The binder, a nanobody, covered a long helical face of a Streptomyces helicase associated domain protein, alanine-rich at one end and more polar in the middle. It also reached an acidic strand on one side and the start of another helix on the other.

Target sequence: RLSKLGVQCDQAPPPAPAAARAAKAQAAFQRGLAALTQWVEKEGDRLVPRGAVVEVEVEVDGETEPAPVRLGVWMSNTKSRRDRLTAEQLDALRHLGMEWA

Starting nanobody: EVQLVESGGGVVQPGGSLRLSCAASGFTVDKSAMSWVRQAPGKGPEWVSSINSKGDIILYADSVKGRFTISRDNSKNTLYLQMNSLRPEDTALYYCAKEKIKRGETDIYSSQGTLVTVSS

Here is the predicted structure of the unmutated complex.
Amino acid sequence: RLSKLGVQCDQAPPPAPAAARAAKAQAAFQRGLAALTQWVEKEGDRLVPRGAVVEVEVEVDGETEPAPVRLGVWMSNTKSRRDRLTAEQLDALRHLGMEWA
Amino acid sequence: EVQLVESGGGVVQPGGSLRLSCAASGFTVDKSAMSWVRQAPGKGPEWVSSINSKGDIILYADSVKGRFTISRDNSKNTLYLQMNSLRPEDTALYYCAKEKIKRGETDIYSSQGTLVTVSS
């Protein structure tokens, strides 16, 4: 629920579910990609273990905190749904060494 | 409180350029992943571009790649979208958005939108 609408703005909220889903899906992809980028920078071209977890910086309740990304799981899910990715998203993954992209 | 205030929309001829600005308060733009989303008349929302908190991962929708550039100015706490080579199909209400994460939940703050019209 958008219970804080009066704090942000007095306008009627946008059609929140559709717009929010589009932005939310991209935000999740960005977090996974940031985690993969950090992994590659630290570990080089070594394979990502299935249980790999990488902490990325996110904002939680107005504070910036490290948050875990289950990178191994994220990669498996992203690979299985690669047909839904844009060419730009696939290129980013391929640049980071994901040969299946 | 988190606020996102947009400006820079307007009417432009095909092939023209505009720069949208999204001034942020209540958070810093270099600590949040941010996005541009647009909604054309009679269509659903379309993701346009994203930049991560570190600023080293930038993505574009295929429809705008090579024409639009997302950027930010941390000293002004402002996100930008430079739109070049504009086409009539870029006509839309443009929003900037940031992630809102709280324990057990992820949601989105978004601006109210600014209208970009590309027509003769």
């Amino acid at each position: 629920r958008l219970s804080k609408l009066g704090v942000q703005c007095d306008q009627a909220p946008p059609p929140a579910p559709a717009a929010a889903r589009a932005a939310k899906a991209q935000a999740a992809f960005q977090r996974g990609l940031a985690a993969l980028t950090q992994w590659v920078e630290k570990e080089g071209d070594r394979l990502v273990p299935r249980g790999a977890v990488v902490e990325v910086e996110v904002e939680v309740d107005g504070e910036t905190e490290p948050a875990p990304v289950r990178l191994g799981v994220w990669m498996s899910n992203t690979k299985s749904r690669r047909d839904r990715l844009t060419a730009e998203q696939l290129d980013a993954l391929r640049h980071l060494g994901m040969e299946w992209a | 409180e988190v606020q996102l205030v947009e400006s820079g929309g307007g009417v432009v001829q095909p092939g023209g350029s505009l720069r949208l600005s999204c001034a942020a308060s209540g958070f810093t733009v270099d600590k949040s992943a941010m996005s541009w989303v647009r909604q054309a008349p009679g269509k659903g929302p379309e993701w346009v571009s994203s930049i991560n908190s570190k600023g080293d991962i930038i993505l574009y929708a295929d429809s705008v790649k090579g024409r639009f550039t997302i950027s930010r100015d941390n000293s002004k706490n402002t996100l930008y979208l430079q739109m070049n080579s504009l086409r009539p199909e870029d006509t839309a209400l443009y929003y900037c958005a940031k992630e809102k994460i709280k324990r057990g939940e992820t949601d989105i703050y978004s601006s109210q939108g600014t209208l970009v019209t590309v027509s003769s």

At the outset, binder W47 and S50 lay against target Q26 and Q30 in the middle of the helix, while binder K98 and E99 formed salt bridges with target E59 and R31, respectively. Numbering is sequential along each chain rather than by an antibody scheme, and all mutations are in the binder. Every structure and change in binding described here was computed, and none was confirmed by measurement.

## Trial 1: positions 50 and 52

S50->D/N52->S was flagged with a large drop in predicted affinity. Binder S50 had touched target Q30 and hydrogen-bonded to it through its backbone, while N52 grazed target Q30 and A34. The variant could not be placed reliably, so its contacts offered no explanation, and the starting design remained the current lead.

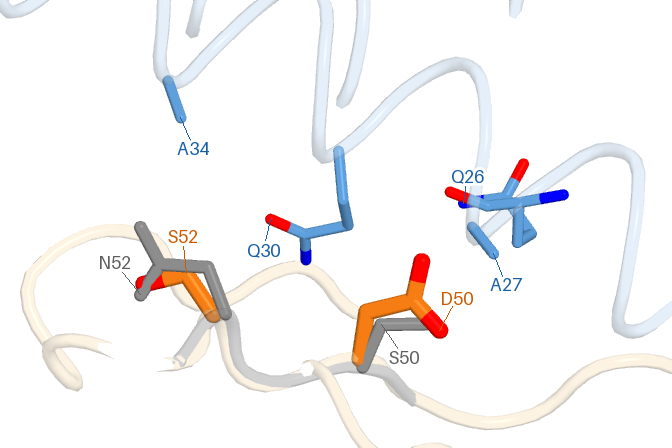
S50->D/N52->S laid onto the earlier pose, with old side chains in gray, new ones in orange, and target Q26, A27, Q30 and A34 in blue. Here and below, any dashes link polar atoms that lie close in one sampled model; only those that persist from model to model count as bonds in the text.

## Trial 2: positions 53 and 109

Under S53->R/Y109->W, the interface was predicted to become weaker. Binder S53 had only brushed target E57, and Y109 had no lasting contact. An arginine near a glutamate looks attractive, but no dependable pose emerged to support that pairing or explain the loss.

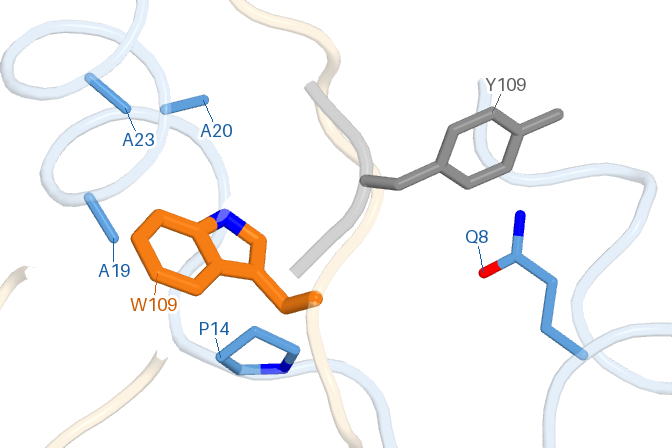
Y109->W laid onto the earlier pose, with target Q8, P14, A19, A20 and A23.

## Trial 3: positions 50 and 55

S50->D/G55->Y was predicted to bind far more tightly than the current lead. Binder D50 now hydrogen-bonded to both target Q26 and Q30, whose amides are natural donors for a carboxylate. Where glycine had made no stable contact, binder Y55 bridged helix and strand, lying against target A34 and V56 and hydrogen-bonding to Q38 and the E57 backbone.

The pose shifted, bringing binder K54 against target E57 and taking binder T106 off target K24. Both mutations plausibly contributed, and both were carried forward.

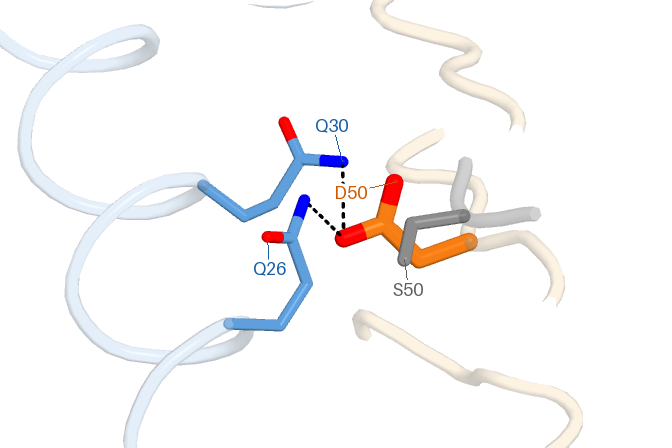
S50->D with target Q26 and Q30.

## Trial 4: positions 27 and 59

In this binder, F27->Q/L59->N sharply reduced predicted binding. Binder F27 had only grazed target E59, but binder L59 had rested against target F29 and E88. A polar amide probably suits that phenylalanine less well than leucine does, though the variant gave no trustworthy pose to check.

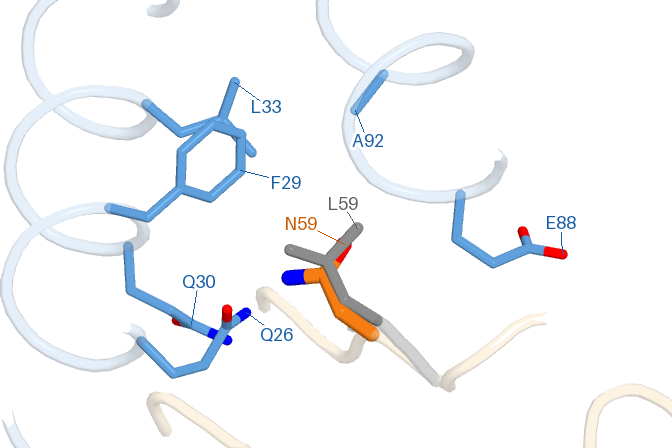
L59->N with target Q26, F29, Q30, L33, E88 and A92.

## Trial 5: positions 50 and 107

Swapped into the current lead, D50->N/D107->S severely impaired modelled binding. Binder N50 kept the hydrogen bond to target Q30 but let go of Q26, and binder I57 lost its backbone bond to target Q30. Position 107 had no steady contact before or after, which suggests that the carboxylate at 50 was the larger loss.

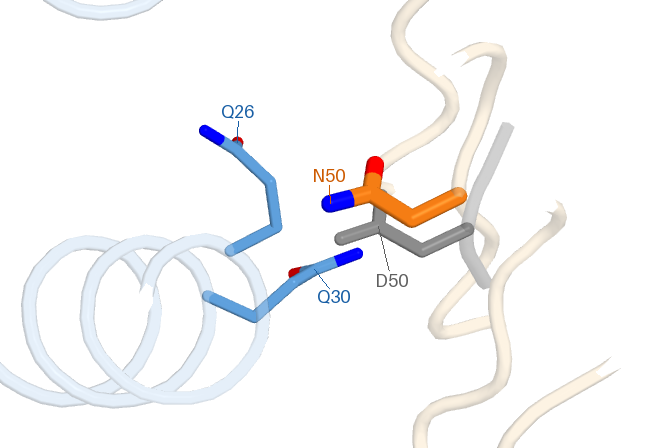
D50->N with target Q26 and Q30.

## Trial 6: positions 54 and 106

K54->V/T106->P was computed to enhance affinity and became the current lead. Binder K54 gave up a salt bridge with target E57, and binder T106 a hydrogen bond to target R31, for replacements that hardly touched the target. Binder K31 moved from target E59 to T64. These contacts do not explain the gain, although proline may have stiffened the CDR3 loop.

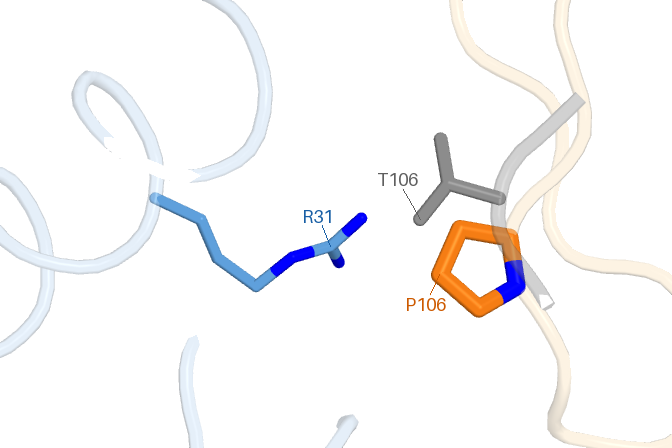
T106->P with target R31.

## Trial 7: positions 32 and 52

Predicted affinity fell steeply with S32->A/N52->S. Locally little changed: position 32 still skimmed target E59, and 52 still lay against target Q30. Binder Y55, however, left target Q38, V56 and the E57 backbone for T37 and E41. One of the replaced residues may therefore have helped hold the tyrosine against the strand.

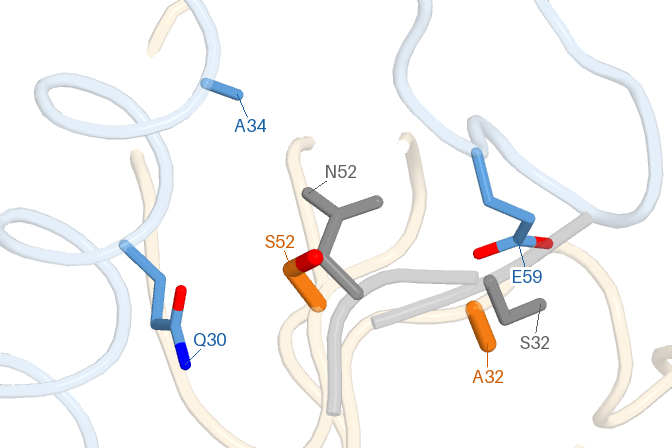
S32->A/N52->S with target Q30, A34 and E59.

## Trial 8: positions 52 and 55

With N52->S/Y55->E, the interface was expected to become much weaker. Binder N52 had leaned on target Q30, and Y55 had spanned helix and strand. No reliable pose was found, but glutamate lacks the ring and would bring negative charge near target E41 and E57, a likely penalty.

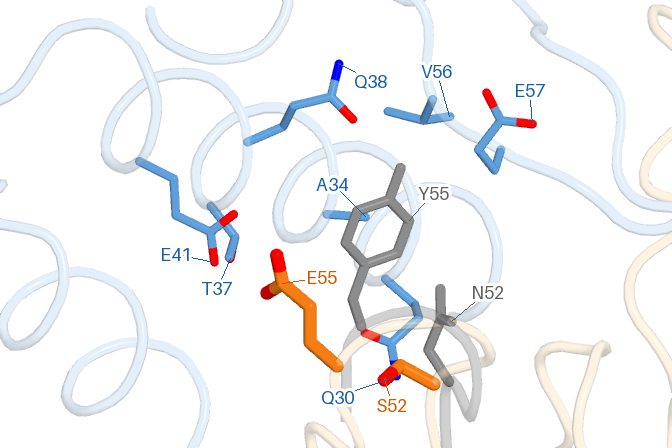
N52->S/Y55->E laid onto the earlier pose, with target Q30, A34, T37, Q38, E41, V56 and E57.

## Trial 9: positions 28 and 55

T28->H/Y55->I was modelled as a far looser binder than the current lead, and its placement was uncertain. Binder T28 had been only marginally in touch with target E59 and G62. Isoleucine at 55 is hydrophobic but has neither tyrosine's reach nor its hydroxyl, so the lost bridge seems the likelier cause.

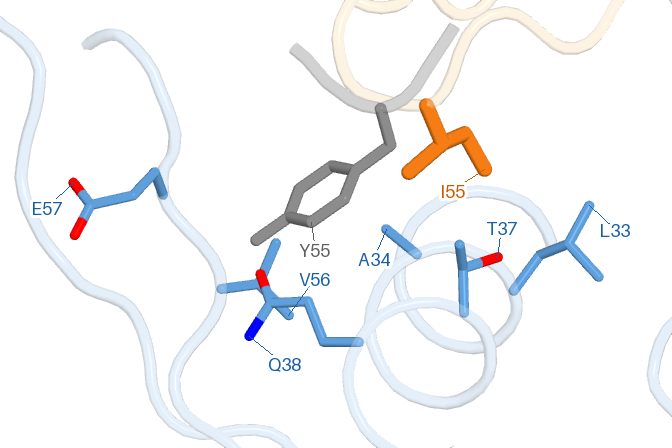
Y55->I with target L33, A34, T37, Q38, V56 and E57.

## Trial 10: positions 100 and 108

K100->D/I108->P greatly reduced predicted binding and left no convincing pose. Binder K100 had no regular partner, whereas I108 had covered target A20, A23 and K24. Proline could have removed that nonpolar cover and distorted the loop, though the charge reversal at 100 may also have mattered.

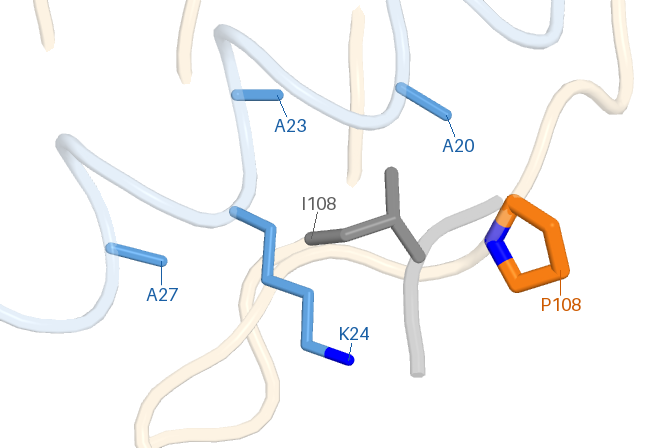
I108->P laid onto the earlier pose, with target A20, A23, K24 and A27.

## Trial 11: positions 27 and 50

Introduced into the current lead, F27->K/D50->S strongly impaired computed binding. Binder K27 lost the phenylalanine's contact with target E59, despite the opposite charges. Binder S50 still touched target Q30 but made neither of the aspartate's hydrogen bonds. The pose shifted, binder Y55 came off the strand and I57 lost its backbone bond, consistent with D50 helping to position the whole CDR2 loop.

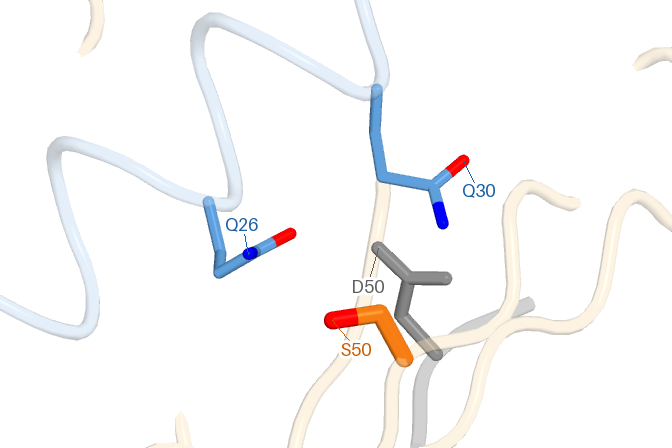
D50->S with target Q26 and Q30.

## Trial 12: positions 55 and 106

Y55->E/P106->V was predicted to be a strongly affinity-reducing change, with no settled pose. Binder P106 had scarcely reached target K24 and R31, so suspicion again fell on trading the well-connected tyrosine for an acid beside an acidic strand. An effect of the valine on loop shape could not be excluded.

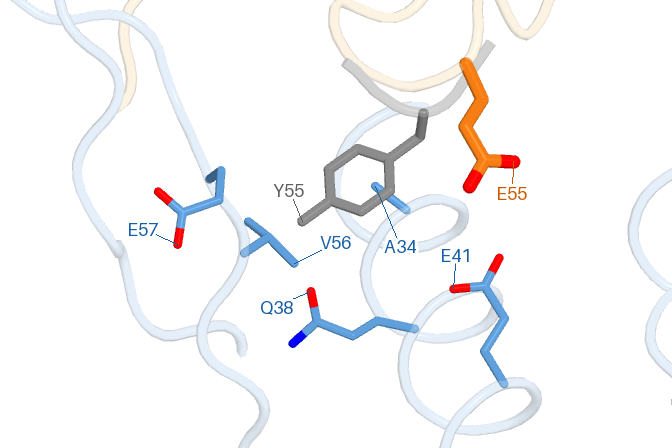
Y55->E laid onto the earlier pose, with target A34, Q38, E41, V56 and E57.

## Trial 13: positions 58 and 59

I58->F/L59->T sent predicted affinity far down. Binder I58 had merely brushed target E88, while L59 sat against target F29, L33 and E88. The variant could not be positioned with confidence, but threonine, like asparagine earlier, probably covered this largely hydrophobic patch poorly.

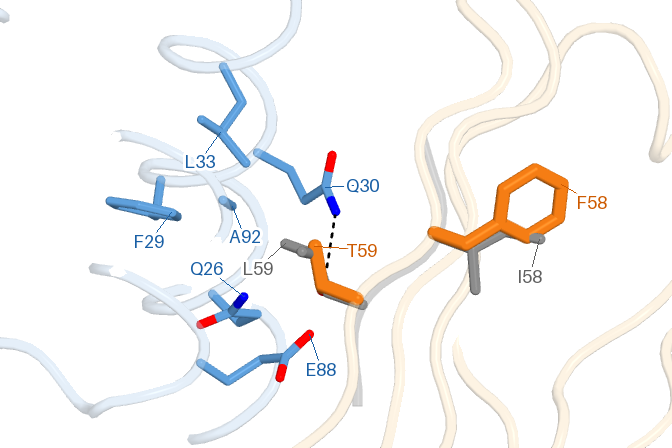
I58->F/L59->T with target Q26, F29, Q30, L33, E88 and A92.

## Trial 14: positions 31 and 50

Under K31->L/D50->S, the modelled interface became much weaker. Binder L31 spread over target E59, G62, E63 and T64 but lacked the lysine's hydrogen bond to the G62 backbone. Binder S50 bonded to target Q30 without reaching Q26, and binder N52 lost its contact with target Q30. New contacts from binder Y95 and Q112 to target A16 and P13 apparently did not compensate.

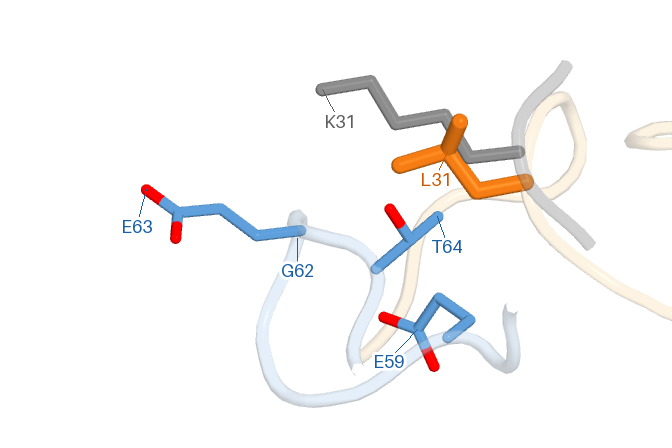
K31->L with target E59, G62, E63 and T64.

## Trial 15: positions 35 and 50

S35->R/D50->E was expected to bind far more loosely than the current lead. Binder S35 had just reached target A23, and binder D50 had held target Q26 and Q30. Both replacements are longer and may have crowded the helix, although there was no credible pose to confirm it.

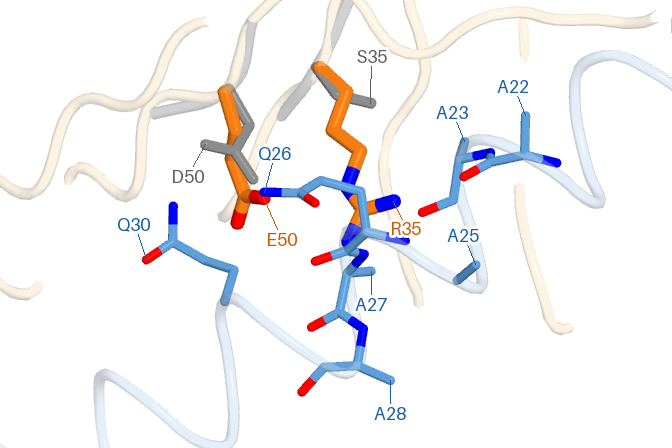
S35->R/D50->E laid onto the earlier pose, with target A22, A23, A25, Q26, A27, A28 and Q30.

## Trial 16: positions 55 and 100

In this binder, Y55->N/K100->Q cut predicted binding heavily. Binder N55 only grazed target A34 and T37, without the tyrosine's hydrogen bonds, and Q100 gained just a glancing contact with target E59. Nearby contacts rearranged, with binder V54 settling on target A34 and binder K31 leaving target T64. Asparagine was probably too short to bridge helix and strand.

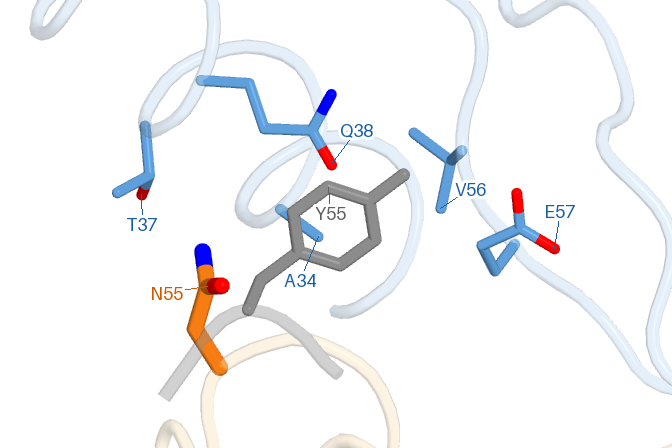
Y55->N with target A34, T37, Q38, V56 and E57.

## The design and its interface

The best design was the one from trial 6, carrying S50->D/K54->V/G55->Y/T106->P. It was predicted to bind far better than the starting nanobody, with moderate confidence in the modelled interface.

Final sequence: EVQLVESGGGVVQPGGSLRLSCAASGFTVDKSAMSWVRQAPGKGPEWVSDINSVYDIILYADSVKGRFTISRDNSKNTLYLQMNSLRPEDTALYYCAKEKIKRGEPDIYSSQGTLVTVSS

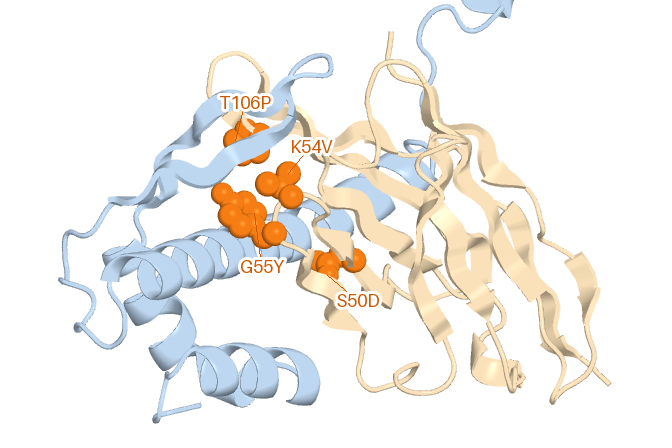
The whole final complex, with the target in pale blue, the binder in pale orange and the side chains that differ from the start as orange spheres.

The predictions favor a short carboxylate at binder position 50 to engage target Q26 and Q30, and a tyrosine at 55 to join target A34 and Q38 to the strand at V56 and E57. They also favor keeping binder N52, along with aliphatic side chains at 57, 59 and 108 over the nonpolar parts of the helix. Around this core, binder K65, K98 and E99 formed salt bridges with target E88, E59 and R31, but were never varied. Mutations always came in pairs, so each preference is an inference, and binder V54 and P106 are supported only together.

The changes to avoid, as modelled, are neutral or longer residues at 50, acidic or smaller ones at 55, serine at 52, polar residues at 59 and proline at 108. Extra contacts at the rim are not expected to make up for lost hydrogen bonds at the centre.